A Minibinder Against a Knr4/Smi1-like Domain-Containing Protein

The binder covers a patch of helices, strands and loops on a Knr4/Smi1-like domain-containing protein. This surface is rich in aspartate and glutamate, which lie among nonpolar side chains and stretches of exposed backbone.

Target sequence: MDAVHEGLDAVRAELVGLGRPVVALLEPGLPAEAVHTRMGAGVPAELVSWFGWADGTREEPDQLVDEASFIPGYVLVSLAEALEFREEVEMDQPEGVRWLPLLVSPAADFYAAIWDGTEVQVASFVQGADEPMVYASIPLMLRTVTESFRTGAFEVDEEGYFDMHPELCDRVYEALNG

Starting binder, 78 residues: GYLKRKIRYGKEDPTIIIEPEEDEVIVYFKSENFSERLFFSGKNAKVEEKGRYIIVESDYFKMVIDLDEKEIEIEFYR

The two are predicted to dock like this:
């Protein structure tokens, strides 16, 4: 049973229901051996599952962010892109703590997997914010995303924007993670 | 961290509209057939036009829009 794949499948179902172009842009997932080779020993099983589900989003010339977004404003990055982003961003973490971005925005906001052993947390970092939003696990973050779609906190509005409603998002977050 | 990003926006040759707000800058790309908007966290944003360039600078980033190349370069501050 793969809770990460189940969570990603649930999000994809919501994107299909909204007619989002990103569904056709998801790239084939990596075999586990490729993830282990690129990340080295100690990579959590949940990250192997994540990149095994899809290896980012196909980039096309003049691509619109909304068309490529997995959630409003954020693109699901490939392992290669995640590693490049990590090299460019200096993040203060306690010794032994590792991280990797999973979703990135044009404004360099991102969701990161964070771990120091086998358990993975997710934190959402927004430029200018003092504290990240934390999710106890990847499946919990994905459940929060799915509920945000189901409640209309994430939606396609009347003007066609793929949008999020901060107050509703906060309510969903608190209900599942508070 | 120090980070640079580049965005190309030439699809359908959109009009760019920049709206500095209190805590963010909103960049719109509008054409007859689509609209897109991007949100950049940033306070005290100033917008300056210099010929083919539009420069947006805030506490958290500097953005240079090249109207001829239809390209945005963004440098994020720490």
């Amino acid at each position: 049973m793969d809770a990460v794949h189940e969570g990603l499948d649930a999000v994809r179902a919501e994107l299909v229901g909204l007619g989002r172009p990103v569904v056709a842009l998801l790239e084939p997932g990596l075999p586990a051996e490729a993830v282990h080779t690129r990340m080295g020993a100690g990579v959590p099983a949940e990250l192997v599952s994540w990149f095994g589900w899809a290896d980012g989003t196909r980039e096309e010339p003049d691509q619109l962010v909304d068309e490529a977004s997995f959630i409003p404003g954020y693109v699901l990055v490939s392992l290669a892109e995640a590693l490049e982003f990590r090299e460019e961003v200096e993040m203060d973490q306690p010794e032994g703590v590792r991280w990797l971005p999973l979703l990135v925005s044009p404004a360099a906001d991102f969701y990161a997997a964070i771990w120091d052993g086998t358990e993975v947390q997710v934190a959402s970092f927004v430029q200018g914010a003092d504290e990240p939003m934390v999710y106890a696990s990847i499946p919990l973050m994905l459940r929060t995303v799915t509920e945000s779609f189901r409640t209309g906190a994430f939606e396609v509005d009347e003007e066609g924007y793929f949008d999020m409603h901060p107050e509703l998002c906060d309510r969903v977050y608190e209900a599942l993670n508070g | 961290g120090y980070l640079k990003r580049k965005i190309r926006y030439g699809k359908e040759d959109p009009t760019i509209i920049i709206e500095p707000e209190e805590d963010e800058v909103i960049v719109y790309f509008k054409s007859e057939n689509f609209s897109e908007r991007l949100f950049f966290s940033g306070k005290n944003a100033k917008v300056e036009e210099k010929g083919r360039y539009i420069i947006v600078e805030s506490d958290y980033f500097k953005m240079v829009i090249d109207l001829d190349e239809k390209e945005i370069e963004i440098e994020f501050y720490r």

In the starting complex, binder strand 4 meets the target around Leu64 to Asp66, Gln127, Tyr161 and Asp163, while strands 1 and 8 reach the target segment from Ser105 to Ala108. Each variant makes one swap in the template, meaning the best binder so far, and is judged against it. All structures and binding outcomes are computed, and none has been checked by experiment.

1. The binder with Phe34→Leu should bind the target less avidly than the template. Phe34, on strand 4, rests against target Leu64, and the leucine variant has no reliably modeled placement. A smaller nonpolar group may cover Leu64 less well than the ring does. Phe34 stays.

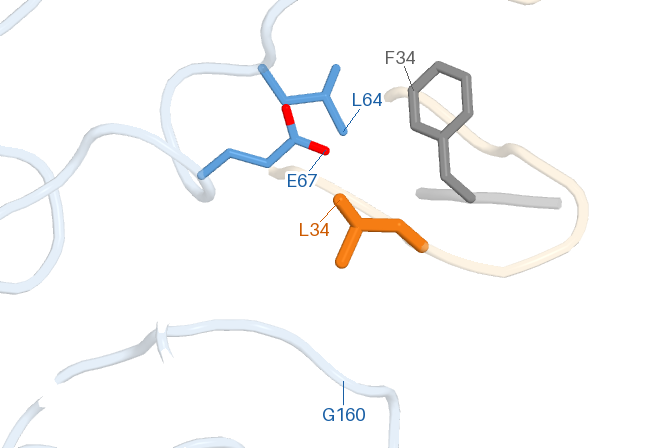
Phe34→Leu near target Leu64, Glu67 and Gly160, with the old side chain in gray, the new one in orange and target residues in blue. Only one of the repeated predictions is pictured each time, with dashes for its possible hydrogen bonds; the text counts only contacts that most of the models share.

2. Once Arg8→Ala is made, the binder is predicted to bind about as before. Arg8, on strand 1, only grazes target Asp62, and alanine makes no lasting contact, so little seems to be at stake. The template keeps Arg8.

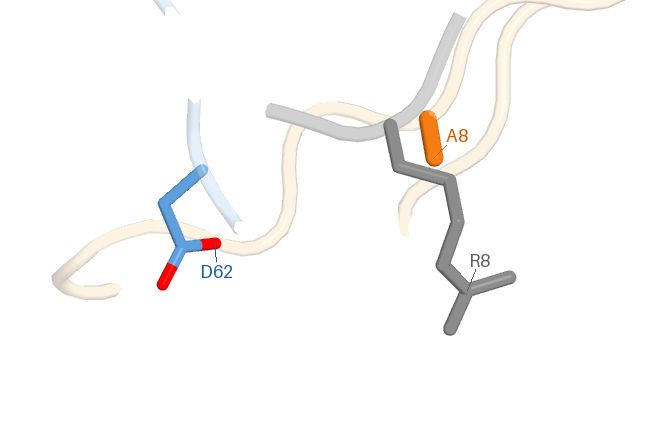
Arg8→Ala beside target Asp62.

3. Consider Glu36→Asn. Relative to the template, predicted affinity is sharply lowered. Glu36, on strand 4, lies against target Leu64 and Val65 and hydrogen-bonds to the backbone of Val65 and Asp66, despite the like charge of Asp66. The variant cannot be placed with confidence, but the shorter, neutral asparagine plausibly fails to reproduce those bonds. Glu36 is retained.

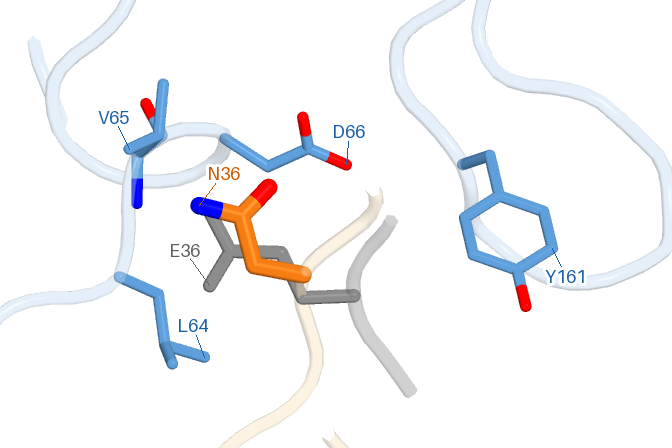
Glu36→Asn, overlaid on the template's pose, with target Leu64, Val65, Asp66 and Tyr161.

4. Against the target, the Lys30→Arg variant is expected to perform on par with the template. Both side chains merely brush target Tyr161 from strand 3, and both are positive, so contact and charge scarcely change. Lys30 remains.

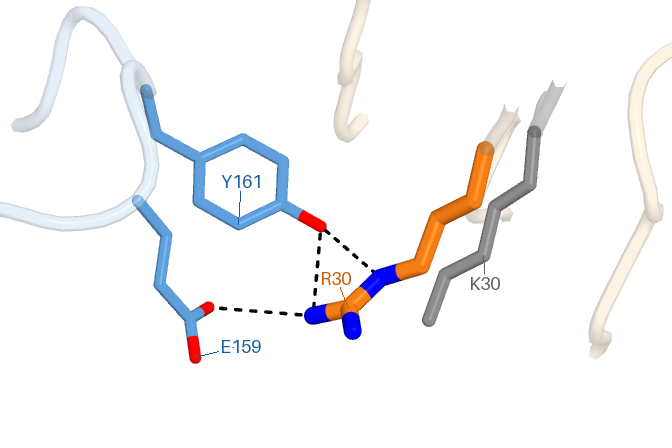
Lys30→Arg near target Glu159 and Tyr161.

5. The binder with Leu38→Arg should bind far less avidly than the template. Leu38, on strand 4, makes a nonpolar contact with target Val65, and with arginine the modeled complex becomes uncertain. Although the wider surface is acidic, this spot probably offers a long, charged group little compensation for shedding its water. The swap is dropped.

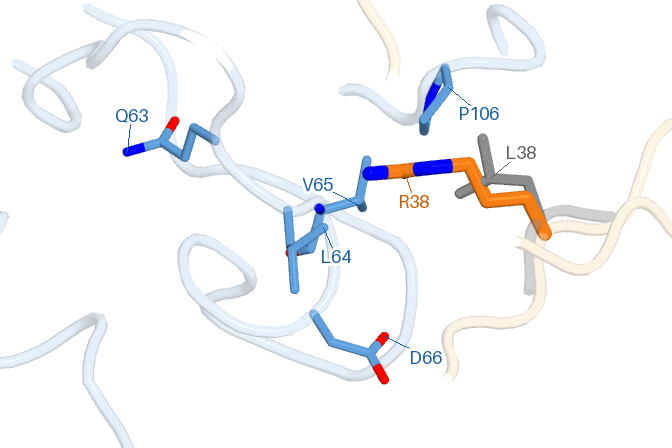
Leu38→Arg, overlaid on the template's pose, with target Gln63 to Asp66 and Pro106.

6. Once Arg5→Met is made, the binder is predicted to bind more tightly. Arg5, on strand 1, hydrogen-bonds to the backbone of target Ser105. Methionine gives up that bond and settles against target Pro106, which binder Leu38 now touches too. Nonpolar packing around the proline ring appears to be worth more than the lost bond. Met5 enters the template.

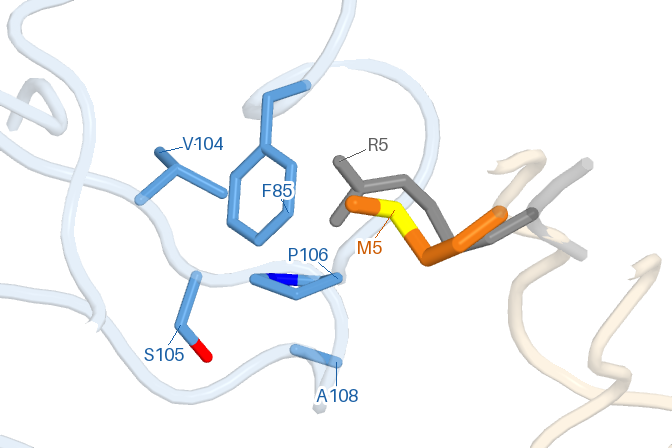
Arg5→Met among target Phe85, Val104, Ser105, Pro106 and Ala108.

7. Consider Glu36→Phe. Computed affinity falls far below the template's. The glutamate fits against target Leu64, Val65 and Asp66 and bonds to the backbone of the latter two. No dependable arrangement emerges with phenylalanine, whose ring cannot accept such bonds and apparently gains too little from its bulk to replace them. The template is unchanged.

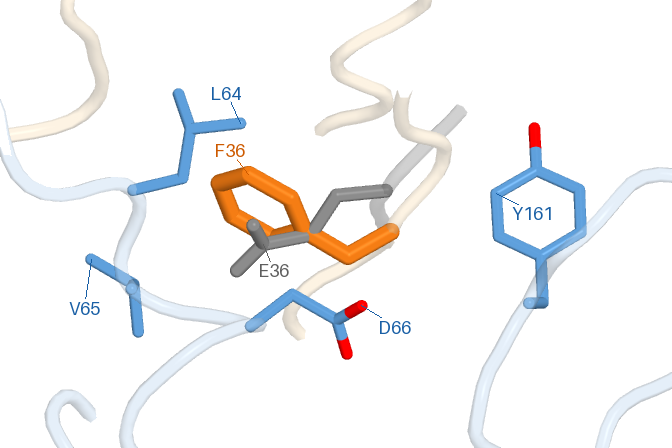
Glu36→Phe with target Leu64, Val65, Asp66 and Tyr161.

8. Against the target, the Phe34→Ile variant is expected to perform much worse than the template. The ring that meets target Leu64 is removed, and the binder's position is left in doubt. Since leucine also falls short, hydrophobicity alone seems insufficient, and the size or flat face of the ring may matter. Phe34 is kept.

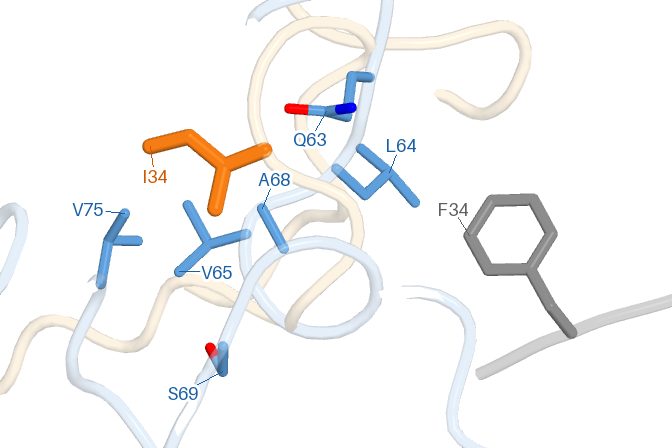
Phe34→Ile, overlaid on the template's pose, with target Gln63 to Val65, Ala68, Ser69 and Val75.

9. The binder with Ser35→Asn should bind more avidly than the template. Ser35, on strand 4, sits against target Tyr161. Asparagine preserves this contact and adds a hydrogen bond to the backbone of target Glu159, probably because its amide reaches farther than the serine hydroxyl. Asn35 is carried forward.

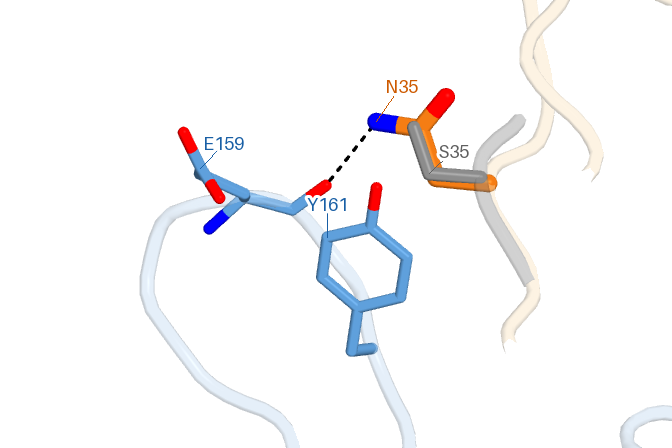
Ser35→Asn beside target Glu159 and Tyr161.

10. Once Arg37→Met is made, the binder is predicted to bind far more loosely. Arg37, on strand 4, lies against target Tyr161 and forms salt bridges with target Asp157 and Asp163. Methionine could in principle cover the ring but cannot pair with the acids, which may explain why no convincing complex results. Arg37 stays.

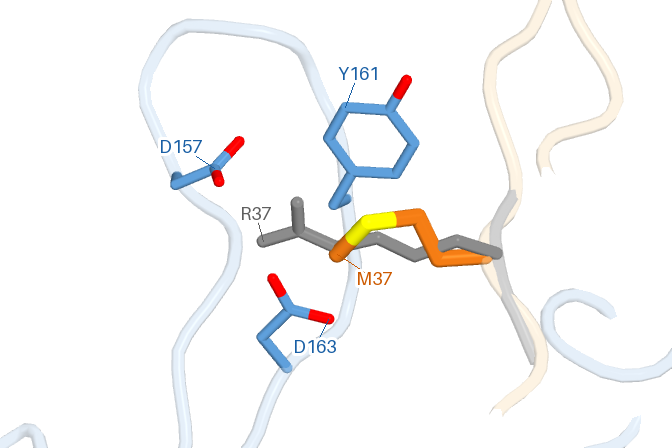
Arg37→Met, overlaid on the template's pose, with target Asp157, Tyr161 and Asp163.

11. Consider Arg78→Glu. Predicted affinity is neither clearly raised nor lowered. Arg78, the binder's last residue, forms a salt bridge from its loop to target Glu90. Glutamate finds no steady partner, while elsewhere binder Tyr60 gains a contact with target Gln127. Either the bridge is worth little or the new contact offsets its loss. The swap is not adopted.

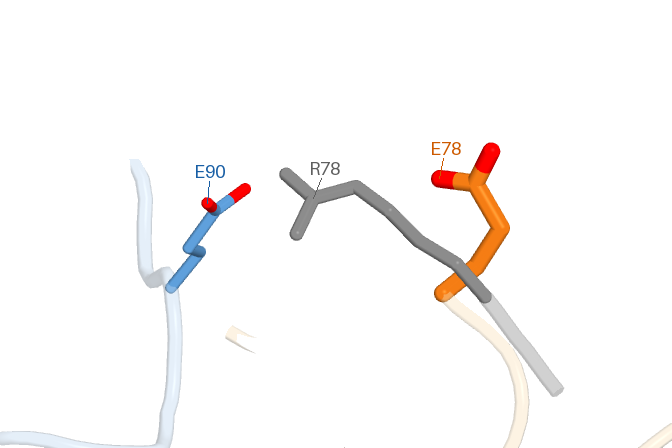
Arg78→Glu beside target Glu90.

12. Against the target, the Arg78→Gln variant is expected to perform better than the template. The salt bridge to target Glu90 gives way to hydrogen bonds with the backbone of target Glu88 and Glu90. Glutamate also removes the positive charge yet brings no gain, so the amide's new bonds are the likelier cause. Gln78 joins the template.

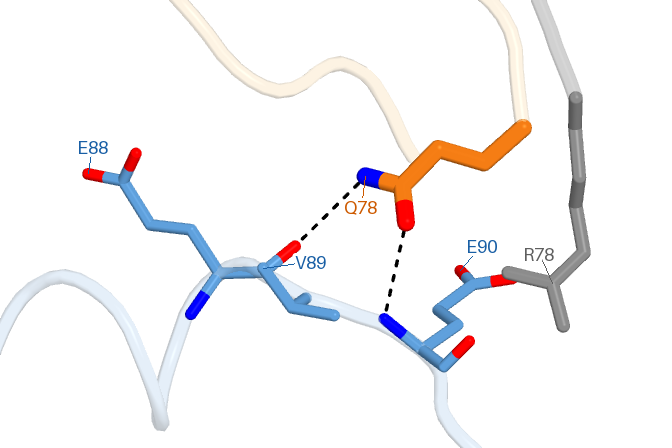
Arg78→Gln with target Glu88, Val89 and Glu90.

13. The binder with Lys30→Glu should bind far less avidly than the template. Lys30 only skims target Tyr161, and the variant has no trustworthy placement, so direct contacts do not explain the loss. Because arginine is tolerated here, longer-range repulsion between glutamate and the acidic target is a reasonable guess. Lys30 is retained.

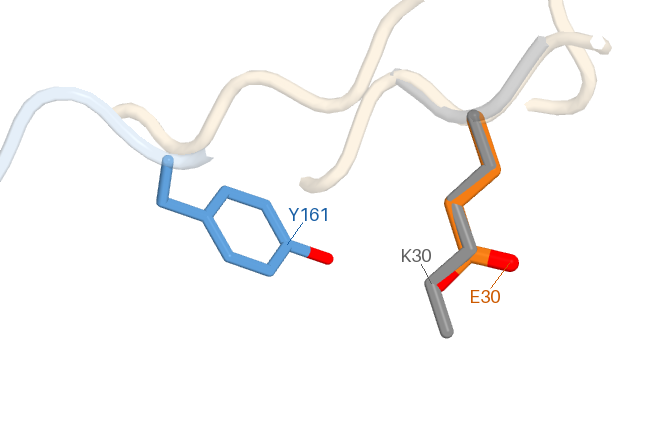
Lys30→Glu, overlaid on the template's pose, with target Tyr161.

14. Once Leu3→Tyr is made, the binder is predicted to bind more loosely. From strand 1, both side chains touch target Phe85, Glu88, Val89 and Ala108, so the partners alone give no explanation. The larger, more polar tyrosine may fit this mostly nonpolar site less comfortably. Leu3 remains.

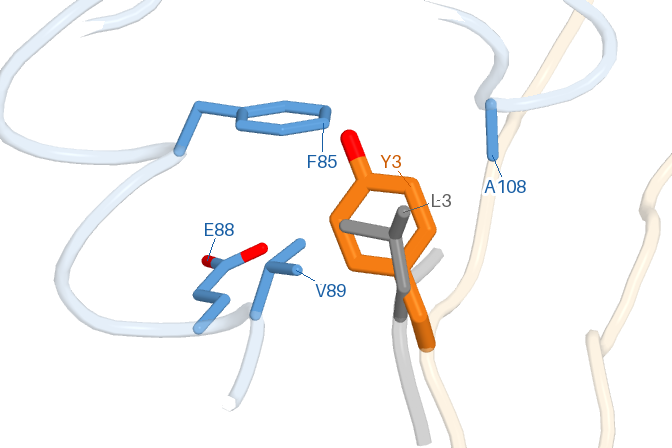
Leu3→Tyr among target Phe85, Glu88, Val89 and Ala108.

15. Consider Arg37→Ser. Relative to the template, computed affinity is greatly lowered. Here Arg37 leans on target Tyr161 and pairs with target Asp163, whereas the variant's binding geometry is unresolved. Serine, being short and neutral, can probably fill neither role. The swap is set aside.

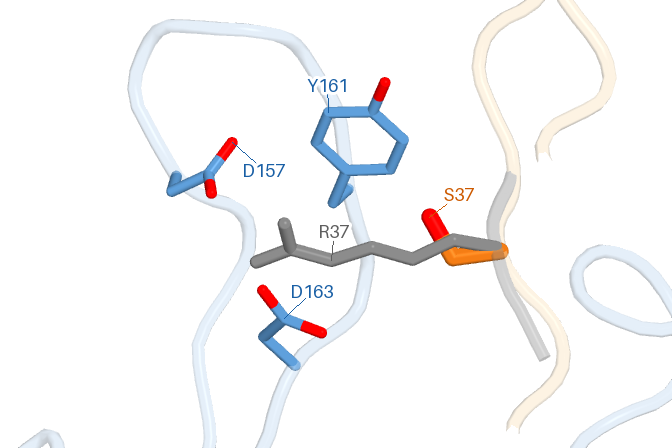
Arg37→Ser, overlaid on the template's pose, with target Asp157, Tyr161 and Asp163.

16. Against the target, the Arg37→Asp variant is expected to perform far worse than the template. A short acid replaces the side chain that engages target Tyr161 and Asp163, and no reliable complex is found. Repulsion may contribute, but neutral replacements also fare badly, suggesting that the loss of arginine is itself costly. Arg37 is kept.

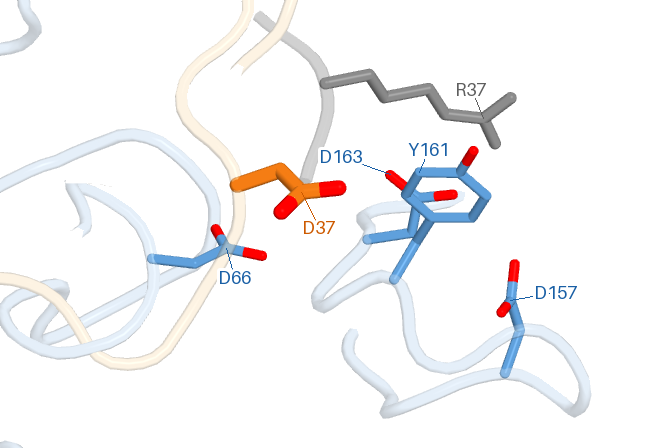
Arg37→Asp, overlaid on the template's pose, with target Asp66, Asp157, Tyr161 and Asp163.

17. The binder with Glu36→Met should bind much less avidly than the template. Methionine still touches target Leu64, Val65 and Asp66 and removes the like charge beside Asp66, but the backbone hydrogen bonds disappear. Together with the asparagine and phenylalanine results, this suggests that those bonds outweigh the repulsion and that packing cannot replace them. Glu36 stays.

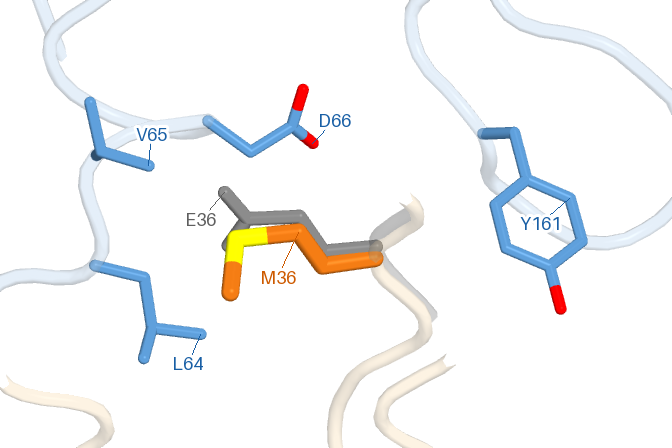
Glu36→Met with target Leu64, Val65, Asp66 and Tyr161.

18. Once Tyr60→Leu is made, the binder is predicted to bind more tightly. Tyr60, in a loop, rests on target Gly128, whereas leucine lies against target Gln127, a residue that binder Ser41 also engages. The smaller side chain may fit this target loop more snugly, though the shift in contact does not settle the reason. Leu60 enters the template.

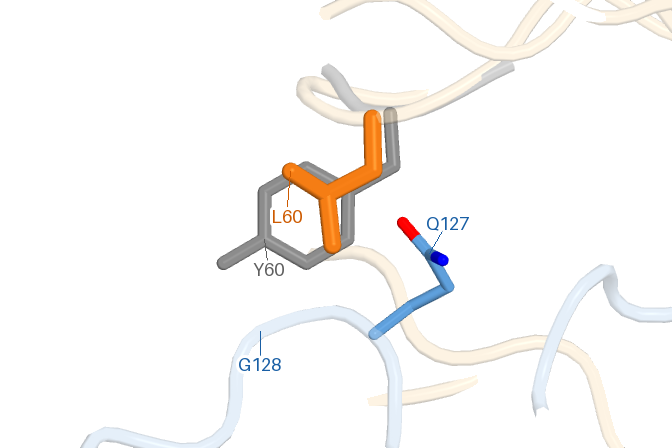
Tyr60→Leu beside target Gln127 and Gly128.

The best design overall carries Arg5→Met + Ser35→Asn + Tyr60→Leu + Arg78→Gln. It is predicted to bind far better than the starting binder, and its interface is modeled with confidence.

Final binder: GYLKMKIRYGKEDPTIIIEPEEDEVIVYFKSENFNERLFFSGKNAKVEEKGRYIIVESDLFKMVIDLDEKEIEIEFYQ

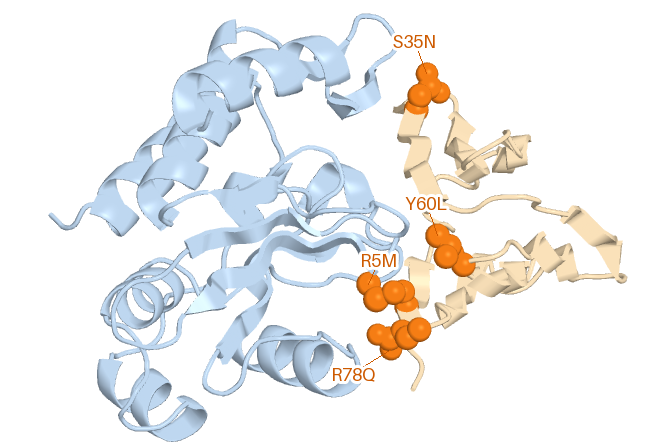
The whole final complex, with the target in pale blue, the binder in pale orange and the side chains that differ from the start as orange spheres.

For this target, the predictions favor an interface built on binder strand 4. It calls for phenylalanine at 34 against target Leu64, asparagine at 35 reaching the target's Glu159 backbone, and glutamate at 36 bonded to the backbone of target Val65 and Asp66. Arginine at 37 serves target Tyr161 and Asp163, and leucine at 38 covers target Val65 and Pro106.

Around this strand, the models prefer nonpolar, nonaromatic side chains at three binder positions: Leu3 by target Phe85 and Ala108, Met5 on target Pro106, and Leu60 on target Gln127. They also favor a positive residue over an acid at 30, and a neutral amide at 78 that bonds to the backbone of target Glu88 and Glu90.

The predictions argue against trading Phe34 for leucine or isoleucine, replacing Glu36 or Arg37, and placing tyrosine at 3, glutamate at 30 or arginine at 38. Acidic as the target is, positive charge appears to help only at particular positions, and elsewhere nonpolar fit and hydrogen bonds to the target's backbone are the better guides.